# Side-chain swaps in a minibinder against a TNase-like domain-containing protein

The target was a TNase-like domain-containing protein.

Target sequence: MYKYKAKAGKIIDGDTIDVVVDVGFKITVSQRIRLAGINTPETFRRKKNSEEYKRGIAAKNYLKKRLAENKNEITLETAKDPDLYGRYLGTIIVKDSNISLNDELLKKGHATVYKK

Starting binder sequence: MRKELIKLLEFFEGARKIANEGKEDPPYSRDSVIDGYDLLIRLFPEIEIDENGNLDDIVAAIRKYLQ

Predicted complex (target, then binder):
């Protein structure tokens, strides 16, 4: 498990964000991170009047708000290699919280537990 | 570039049809739709889509651009 300073960019949905990762030596890497251990409700493939879409937007908005409150600055904890589906899984932590945003989403009811 | 946009439109139209049927056939998984959206934004940044847009918004934005 590796820890990096990173800056969040585009928020794709409640469990997927783009980040710019500081990997040292004045080098940064752009990467898409899937939040490890959780699922948030689907938005892209759902009608806007559906409960799933509404809950997915709420999760996305929560994540966006929490990132913005911390100037989009995060600590990223990630595995060395992508998962079985080529995704880079990560745990994101903001300065103003003792728990990850992954866990915040769970505690606030925006996400459900997902393993593998 | 117009041919590539038409191919993207066909992809999103197919994904929308399958989603409206309540199905998740292999080419239209969540991750594939996200990959297609990322490609659309990268190749055609001039096409504006609501930040909370779904497949309906994506298809409408591409169709409007192609008119």
């Amino acid at each position: 498990m590796y820890k990096y300073k990173a800056k969040a960019g585009k928020i794709i949905d409640g469990d997927t964000i783009d980040v710019v990762v500081d990997v040292g030596f004045k080098i940064t890497v752009s990467q898409r991170i899937r939040l490890a251990g959780i699922n948030t409700p689907e938005t892209f493939r759902r009608k806007k009047n559906s409960e799933e879409y509404k809950r997915g937007i709420a999760a996305k908005n929560y994540l966006k708000k929490r990132l913005a409150e911390n100037k989009n600055e995060i600590t990223l904890e990630t595995a060395k290699d992508p998962d079985l589906y080529g995704r880079y899984l990560g745990t994101i932590i903001v300065k103003d919280s003792n728990i990850s945003l992954n866990d915040e989403l769970l505690k606030k009811g925006h996400a459900t537990v997902y393993k593998k | 570039m117009r041919k590539e946009l038409i191919k993207l439109l066909e992809f999103f139209e197919g994904a929308r049809k399958i989603a409206n049927e309540g199905k998740e056939d292999p080419p239209y998984s969540r991750d594939s739709v996200i990959d297609g959206y990322d490609l659309l934004i990268r190749l055609f940044p001039e096409i504006e889509i609501d930040e909370n847009g779904n497949l309906d918004d994506i298809v409408a934005a591409i169709r409007k651009y192609l008119q």

All structures and binding outcomes here were computed, and none was measured in an experiment.

## R30L

The complex with the binder bearing R30L was predicted to be looser than with the starting design. Binder R30, in helix 2, had formed salt bridges with target D13 and D15, hydrogen-bonded to T16 and rested against E42, despite the like charge of target R34 nearby.

The mutant could not be placed reliably on the target, so its contacts were unknown. Leucine probably left this acidic patch without a charged partner. The starting sequence remained the working design.

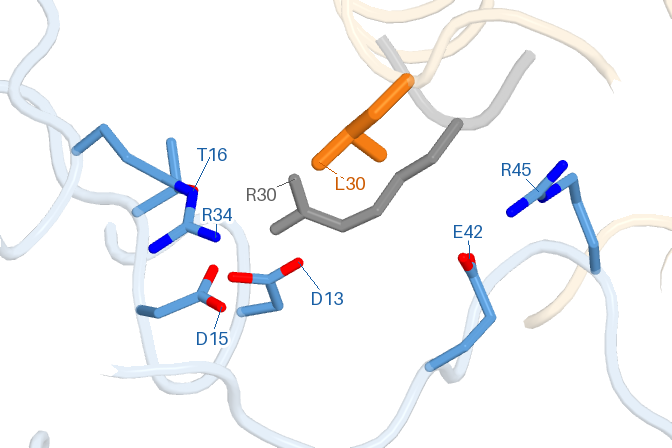
R30L is laid onto the earlier design's pose near target D13, D15 and E42, with the old side chain gray, the new one orange and target residues blue. Only one of the repeated predictions is pictured each time, with dashes for its possible hydrogen bonds; only those that persist from model to model count as bonds in the text.

## D38V

D38V was expected to improve binding greatly. Binder D38, in helix 2, had formed a salt bridge with target R32, whereas valine packed against target I12. Binder D35 took over the pairing with R32, binder Y37 replaced I34 against I12, and binder R30 traded its hydrogen bond to target T16 for one to the T40 backbone.

A nonpolar side chain apparently suited the surface around I12, and the old salt bridge may have been cheap to lose because a neighbor could replace it. D38V entered the working design.

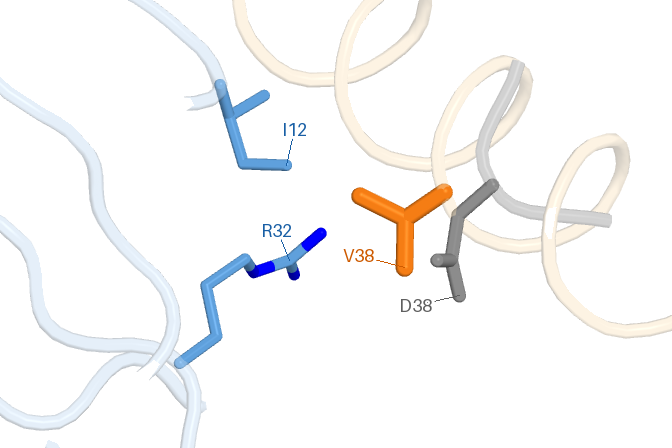
D38V is shown beside target I12 and R32.

## G53P

Introducing G53P was predicted to raise binding to the target. Binder G53, in the loop before helix 3, had only grazed target F44, while the proline ring settled against it. Nearby, binder D50 gained a salt bridge with target K48, and binder N52 recovered a hydrogen bond to target K60.

Proline adds nonpolar surface and restricts the backbone, so it may have both covered F44 and steadied the loop. The working design became D38V/G53P.

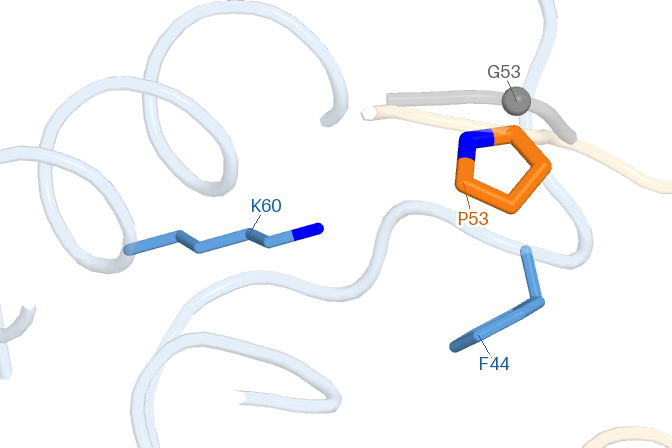
G53P is shown with target F44 and K60.

## V38Q

Per the model, V38Q probably lowered affinity for the target. In the working design, binder V38 lay against target I12 and R32. Glutamine kept those contacts and added hydrogen bonds to target D18 and R32.

A polar group must shed water to enter an interface, and the new bonds may not have repaid that cost. Together with the aspartate result, this suggested a preference for a compact nonpolar residue. Valine stayed.

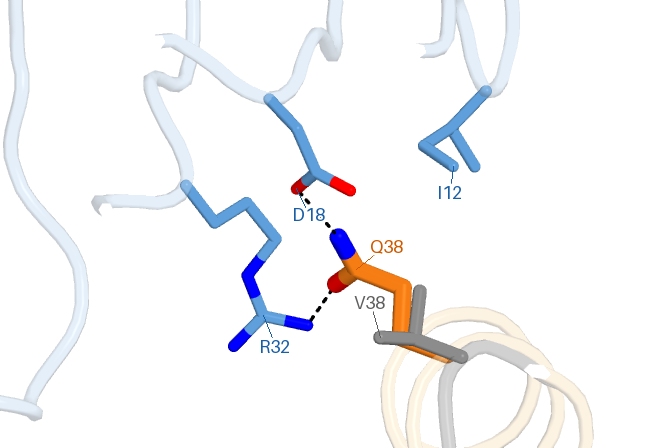
V38Q is shown among target I12, D18 and R32.

## A19K

The binder bearing A19K was predicted to form a looser complex than the working design. Binder A19, in helix 1, had sat against target R45. Lysine found no lasting partner, and binder L55 lost its contact with target F44.

A long, positive side chain was probably a poor match for a close approach to an arginine. Alanine was retained.

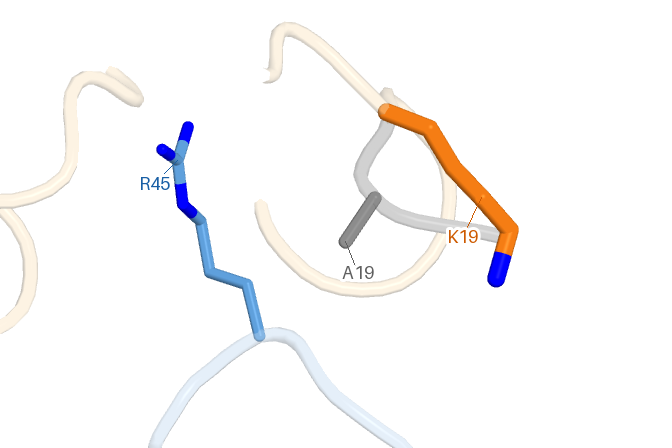
A19K is shown next to target R45.

## N54W

N54W was expected to weaken binding severely. Binder N54, just before helix 3, had nestled against target F44 and K48 while hydrogen-bonding to the backbone of target R46.

No dependable binding arrangement emerged for the mutant, so any explanation rested on the old contacts. Tryptophan was plausibly too large for the space and unable to reproduce the hydrogen-bond geometry of a short amide. The swap was dropped.

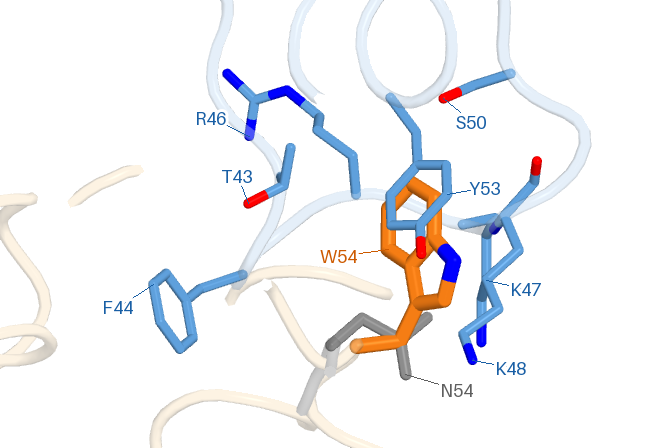
N54W is laid onto the earlier design's pose near target F44, R46 and K48.

## V33S

Introducing V33S was predicted to lower binding to the target. Binder V33, in helix 2, had packed against target F44 and R45, which serine scarcely reached. The hydrogen bonds from binder N20 to target K47 and from the binder Y28 backbone to target R45 disappeared, as did the contact of binder P53 with F44.

The smaller, polar residue probably left this site underfilled, loosening the surrounding contacts. The working design kept V33.

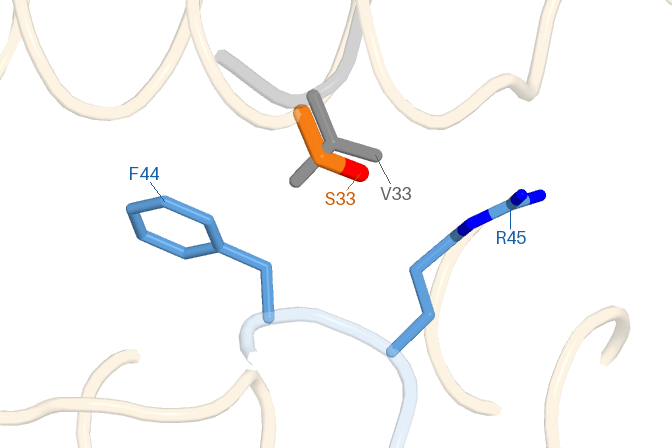
V33S is shown with target F44 and R45.

## N52Y

Per the model, N52Y probably reduced affinity. Binder N52, a loop residue, had touched target I57 and hydrogen-bonded to target K60, while its backbone bonded to target Y53. Tyrosine preserved the backbone bond and the I57 contact but merely leaned on K60.

The binder E51 backbone also lost its bond to K60, and binder P53 came off target F44, although binder I34 gained contact with target D13. Aromatic packing seemed a poor substitute for the loop's polar links, and N52 stayed.

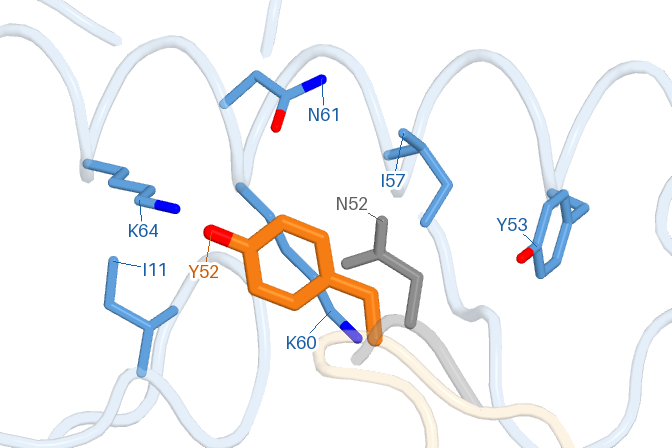
N52Y is shown near target Y53, I57 and K60.

## D25Y

The complex with the binder bearing D25Y was predicted to be tighter than with the working design. Binder position 25 lay in the loop between helices 1 and 2, where neither aspartate nor tyrosine made a persistent contact with the target.

The contacts did not explain the gain, although an effect on the loop's own shape was possible. The working design became D25Y/D38V/G53P.

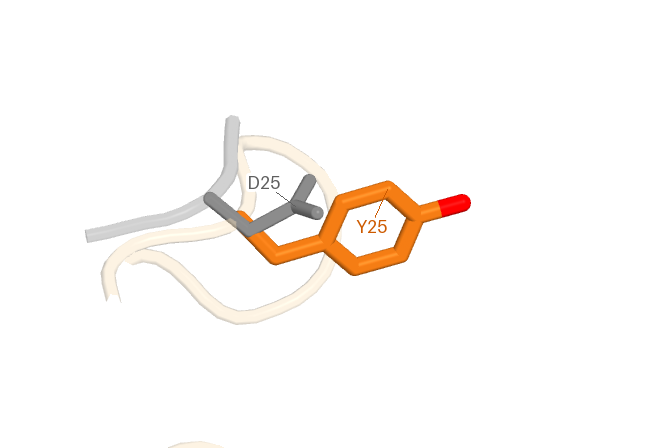
D25Y is shown with no target residue close enough to draw.

## V33W

V33W was expected to weaken binding sharply. Tryptophan at binder position 33 still lay against target F44 and R45, as valine had. However, the binder Y28 backbone lost its hydrogen bond to R45, and binder R30 lost its hold on target E42 and the T40 backbone.

The large ring probably kept its own contacts by displacing its neighbors. Nonpolar character alone thus seemed insufficient here, and the swap was not kept.

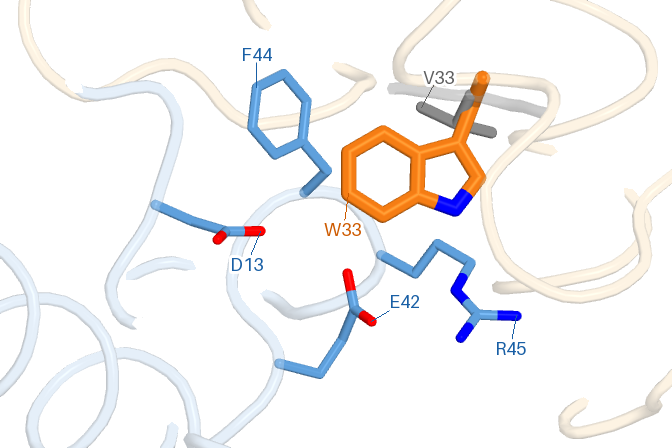
V33W is shown among target D13, E42, F44 and R45.

## V33K

Introducing V33K was predicted to lower binding by a large margin. Lysine formed a salt bridge with target E42, touched target F44 and hydrogen-bonded to its backbone, but gave up valine's packing against target R45. As with serine, binder N20, Y28 and P53 lost their respective contacts with target K47, R45 and F44.

With serine, tryptophan and lysine all faring worse, the site appeared to need both the size and the nonpolar surface of valine. V33 again remained.

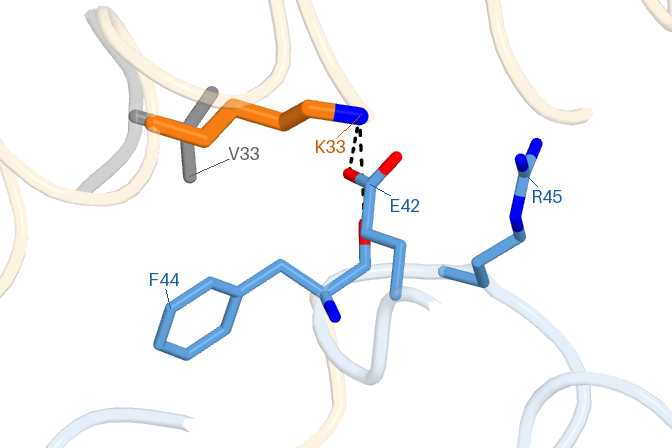
V33K is shown beside target E42, F44 and R45.

## E24D

Per the model, E24D probably made little difference to affinity. Binder E24, in the loop after helix 1, had formed a salt bridge with target R45. Aspartate, with the same charge but a shorter reach, held no regular contact with the target.

The bridge presumably contributed little, as often happens when water can solvate the separated charges. The working design was left unchanged.

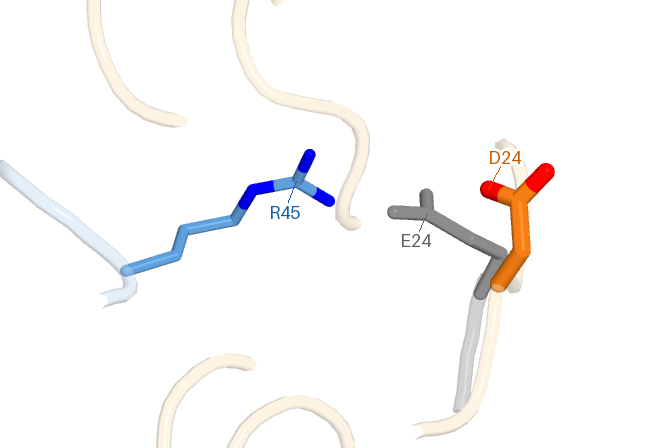
E24D is shown with target R45.

## D35W

The complex with the binder bearing D35W was predicted to be about as tight as with the working design. Binder D35, in helix 2, had formed a salt bridge with target R32. Tryptophan lay against that arginine instead, and binder I34 lost contact with target I12.

The new packing may have offset the losses, or the position may simply have mattered little. D35 was retained.

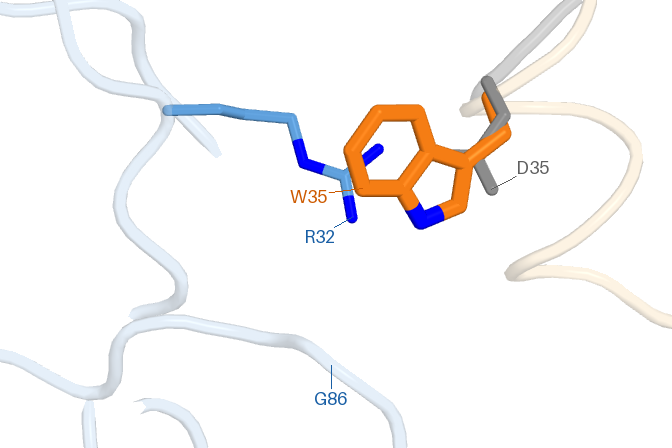
D35W is shown near target R32 and G86.

## G36N

G36N was expected to leave binding much as it was. Neither glycine nor asparagine at this helix 2 position engaged the target consistently, although binder I34 lost contact with target R32 in the mutant.

The added side chain probably had room outside the interface. The swap was not carried forward.

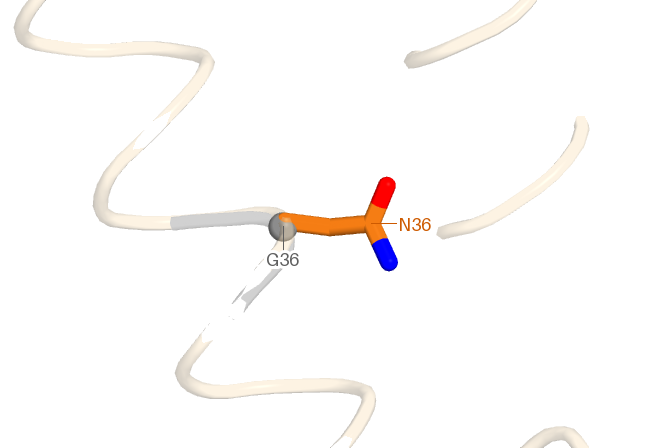
G36N is shown without target residues, none being near enough to draw.

## D31G

Introducing D31G was predicted to leave binding essentially intact. Binder D31, in helix 2, had rested against target R87 and formed a salt bridge with it, while glycine had no stable target contact.

Since removing the entire side chain changed so little, this pairing was probably peripheral. The working design kept D31.

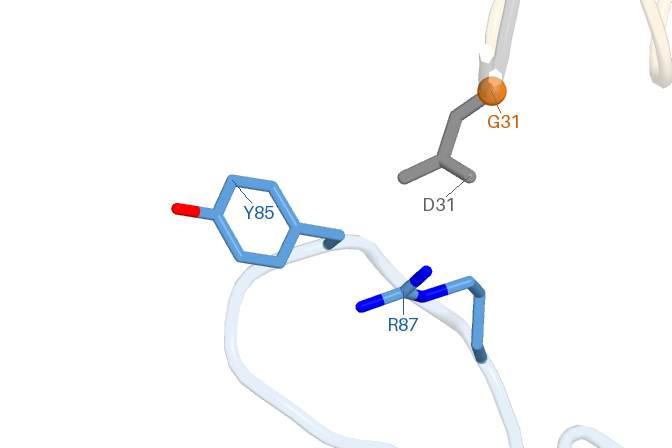
D31G is shown with target Y85 and R87.

## D35Q

Per the model, D35Q probably did not alter affinity appreciably. The salt bridge from binder D35 to target R32 vanished, and glutamine only brushed target R32 and Y85.

Here there was little new packing to compensate. Read alongside D35W, this suggested that the bridge was dispensable and the position tolerant. The swap was not adopted.

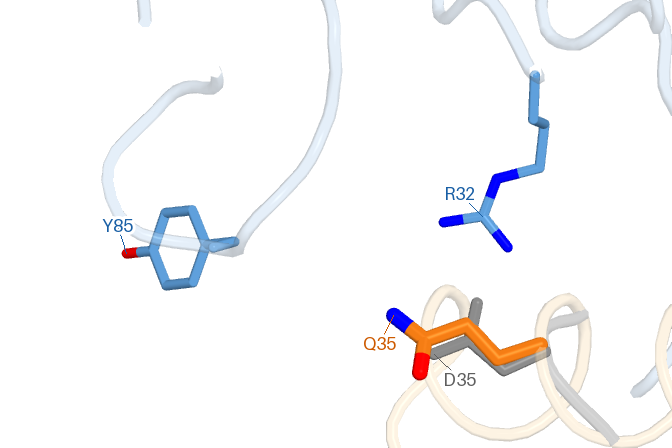
D35Q is shown beside target R32 and Y85.

## R30K

The binder bearing R30K was predicted to hold the target about as tightly as the working design. Lysine preserved the salt bridges with target D13 and D15 and the contact with target E42, losing only the hydrogen bond to the target T40 backbone.

Set against R30L, this implied that a long, positive side chain mattered more than arginine's particular hydrogen bonding. R30 stayed.

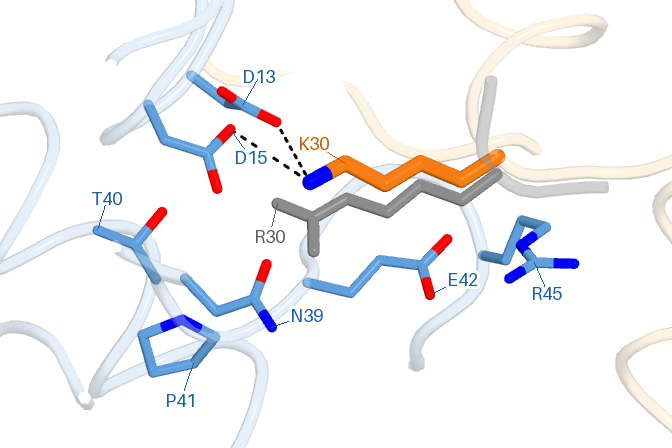
R30K is shown among target D13, D15, T40 and E42.

## The final design and what the target wanted

The best design overall was D25Y/D38V/G53P, which had a confidently modelled interface and was predicted to bind far better than the start.

Final binder sequence: MRKELIKLLEFFEGARKIANEGKEYPPYSRDSVIDGYVLLIRLFPEIEIDENPNLDDIVAAIRKYLQ

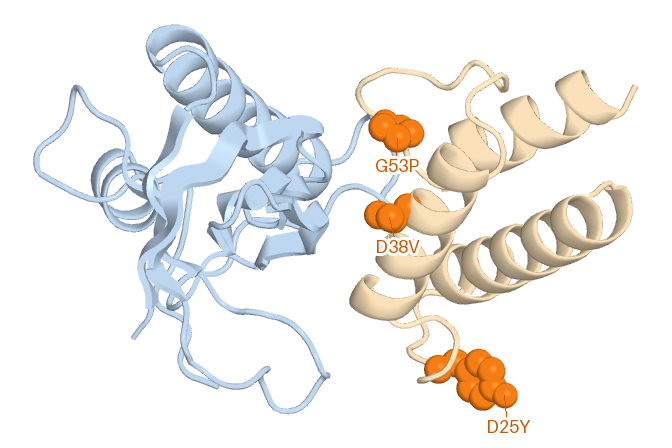
The whole final complex is shown with the target pale blue, the binder pale orange and the side chains that differ from the start as orange spheres.

The predictions favored a close fit around the target loop carrying F44 and R45. On the binder, that meant valine at 33, proline over glycine at 53, a small residue at 19, and asparagine at 54 to reach the target R46 backbone. Binder I34, Y37, L55 and I58 also surrounded F44, though they were never varied.

Elsewhere, the predictions favored arginine or lysine at binder position 30, facing target D13 and D15, and a compact nonpolar residue at 38, against target I12. Asparagine at binder position 52 supplied a polar link to target K60, and tyrosine at 25 helped for no reason visible in the contacts. Binder positions 24, 31, 35 and 36 tolerated the swaps tried, even when a salt bridge was lost.

The predictions argued against removing the positive charge at binder position 30, placing lysine at 19, putting polar or charged groups at 33 or 38, and introducing large aromatic rings at 33, 52 or 54. At the nonpolar sites, they favored a well-fitting side chain over one that offered an extra hydrogen bond or salt bridge.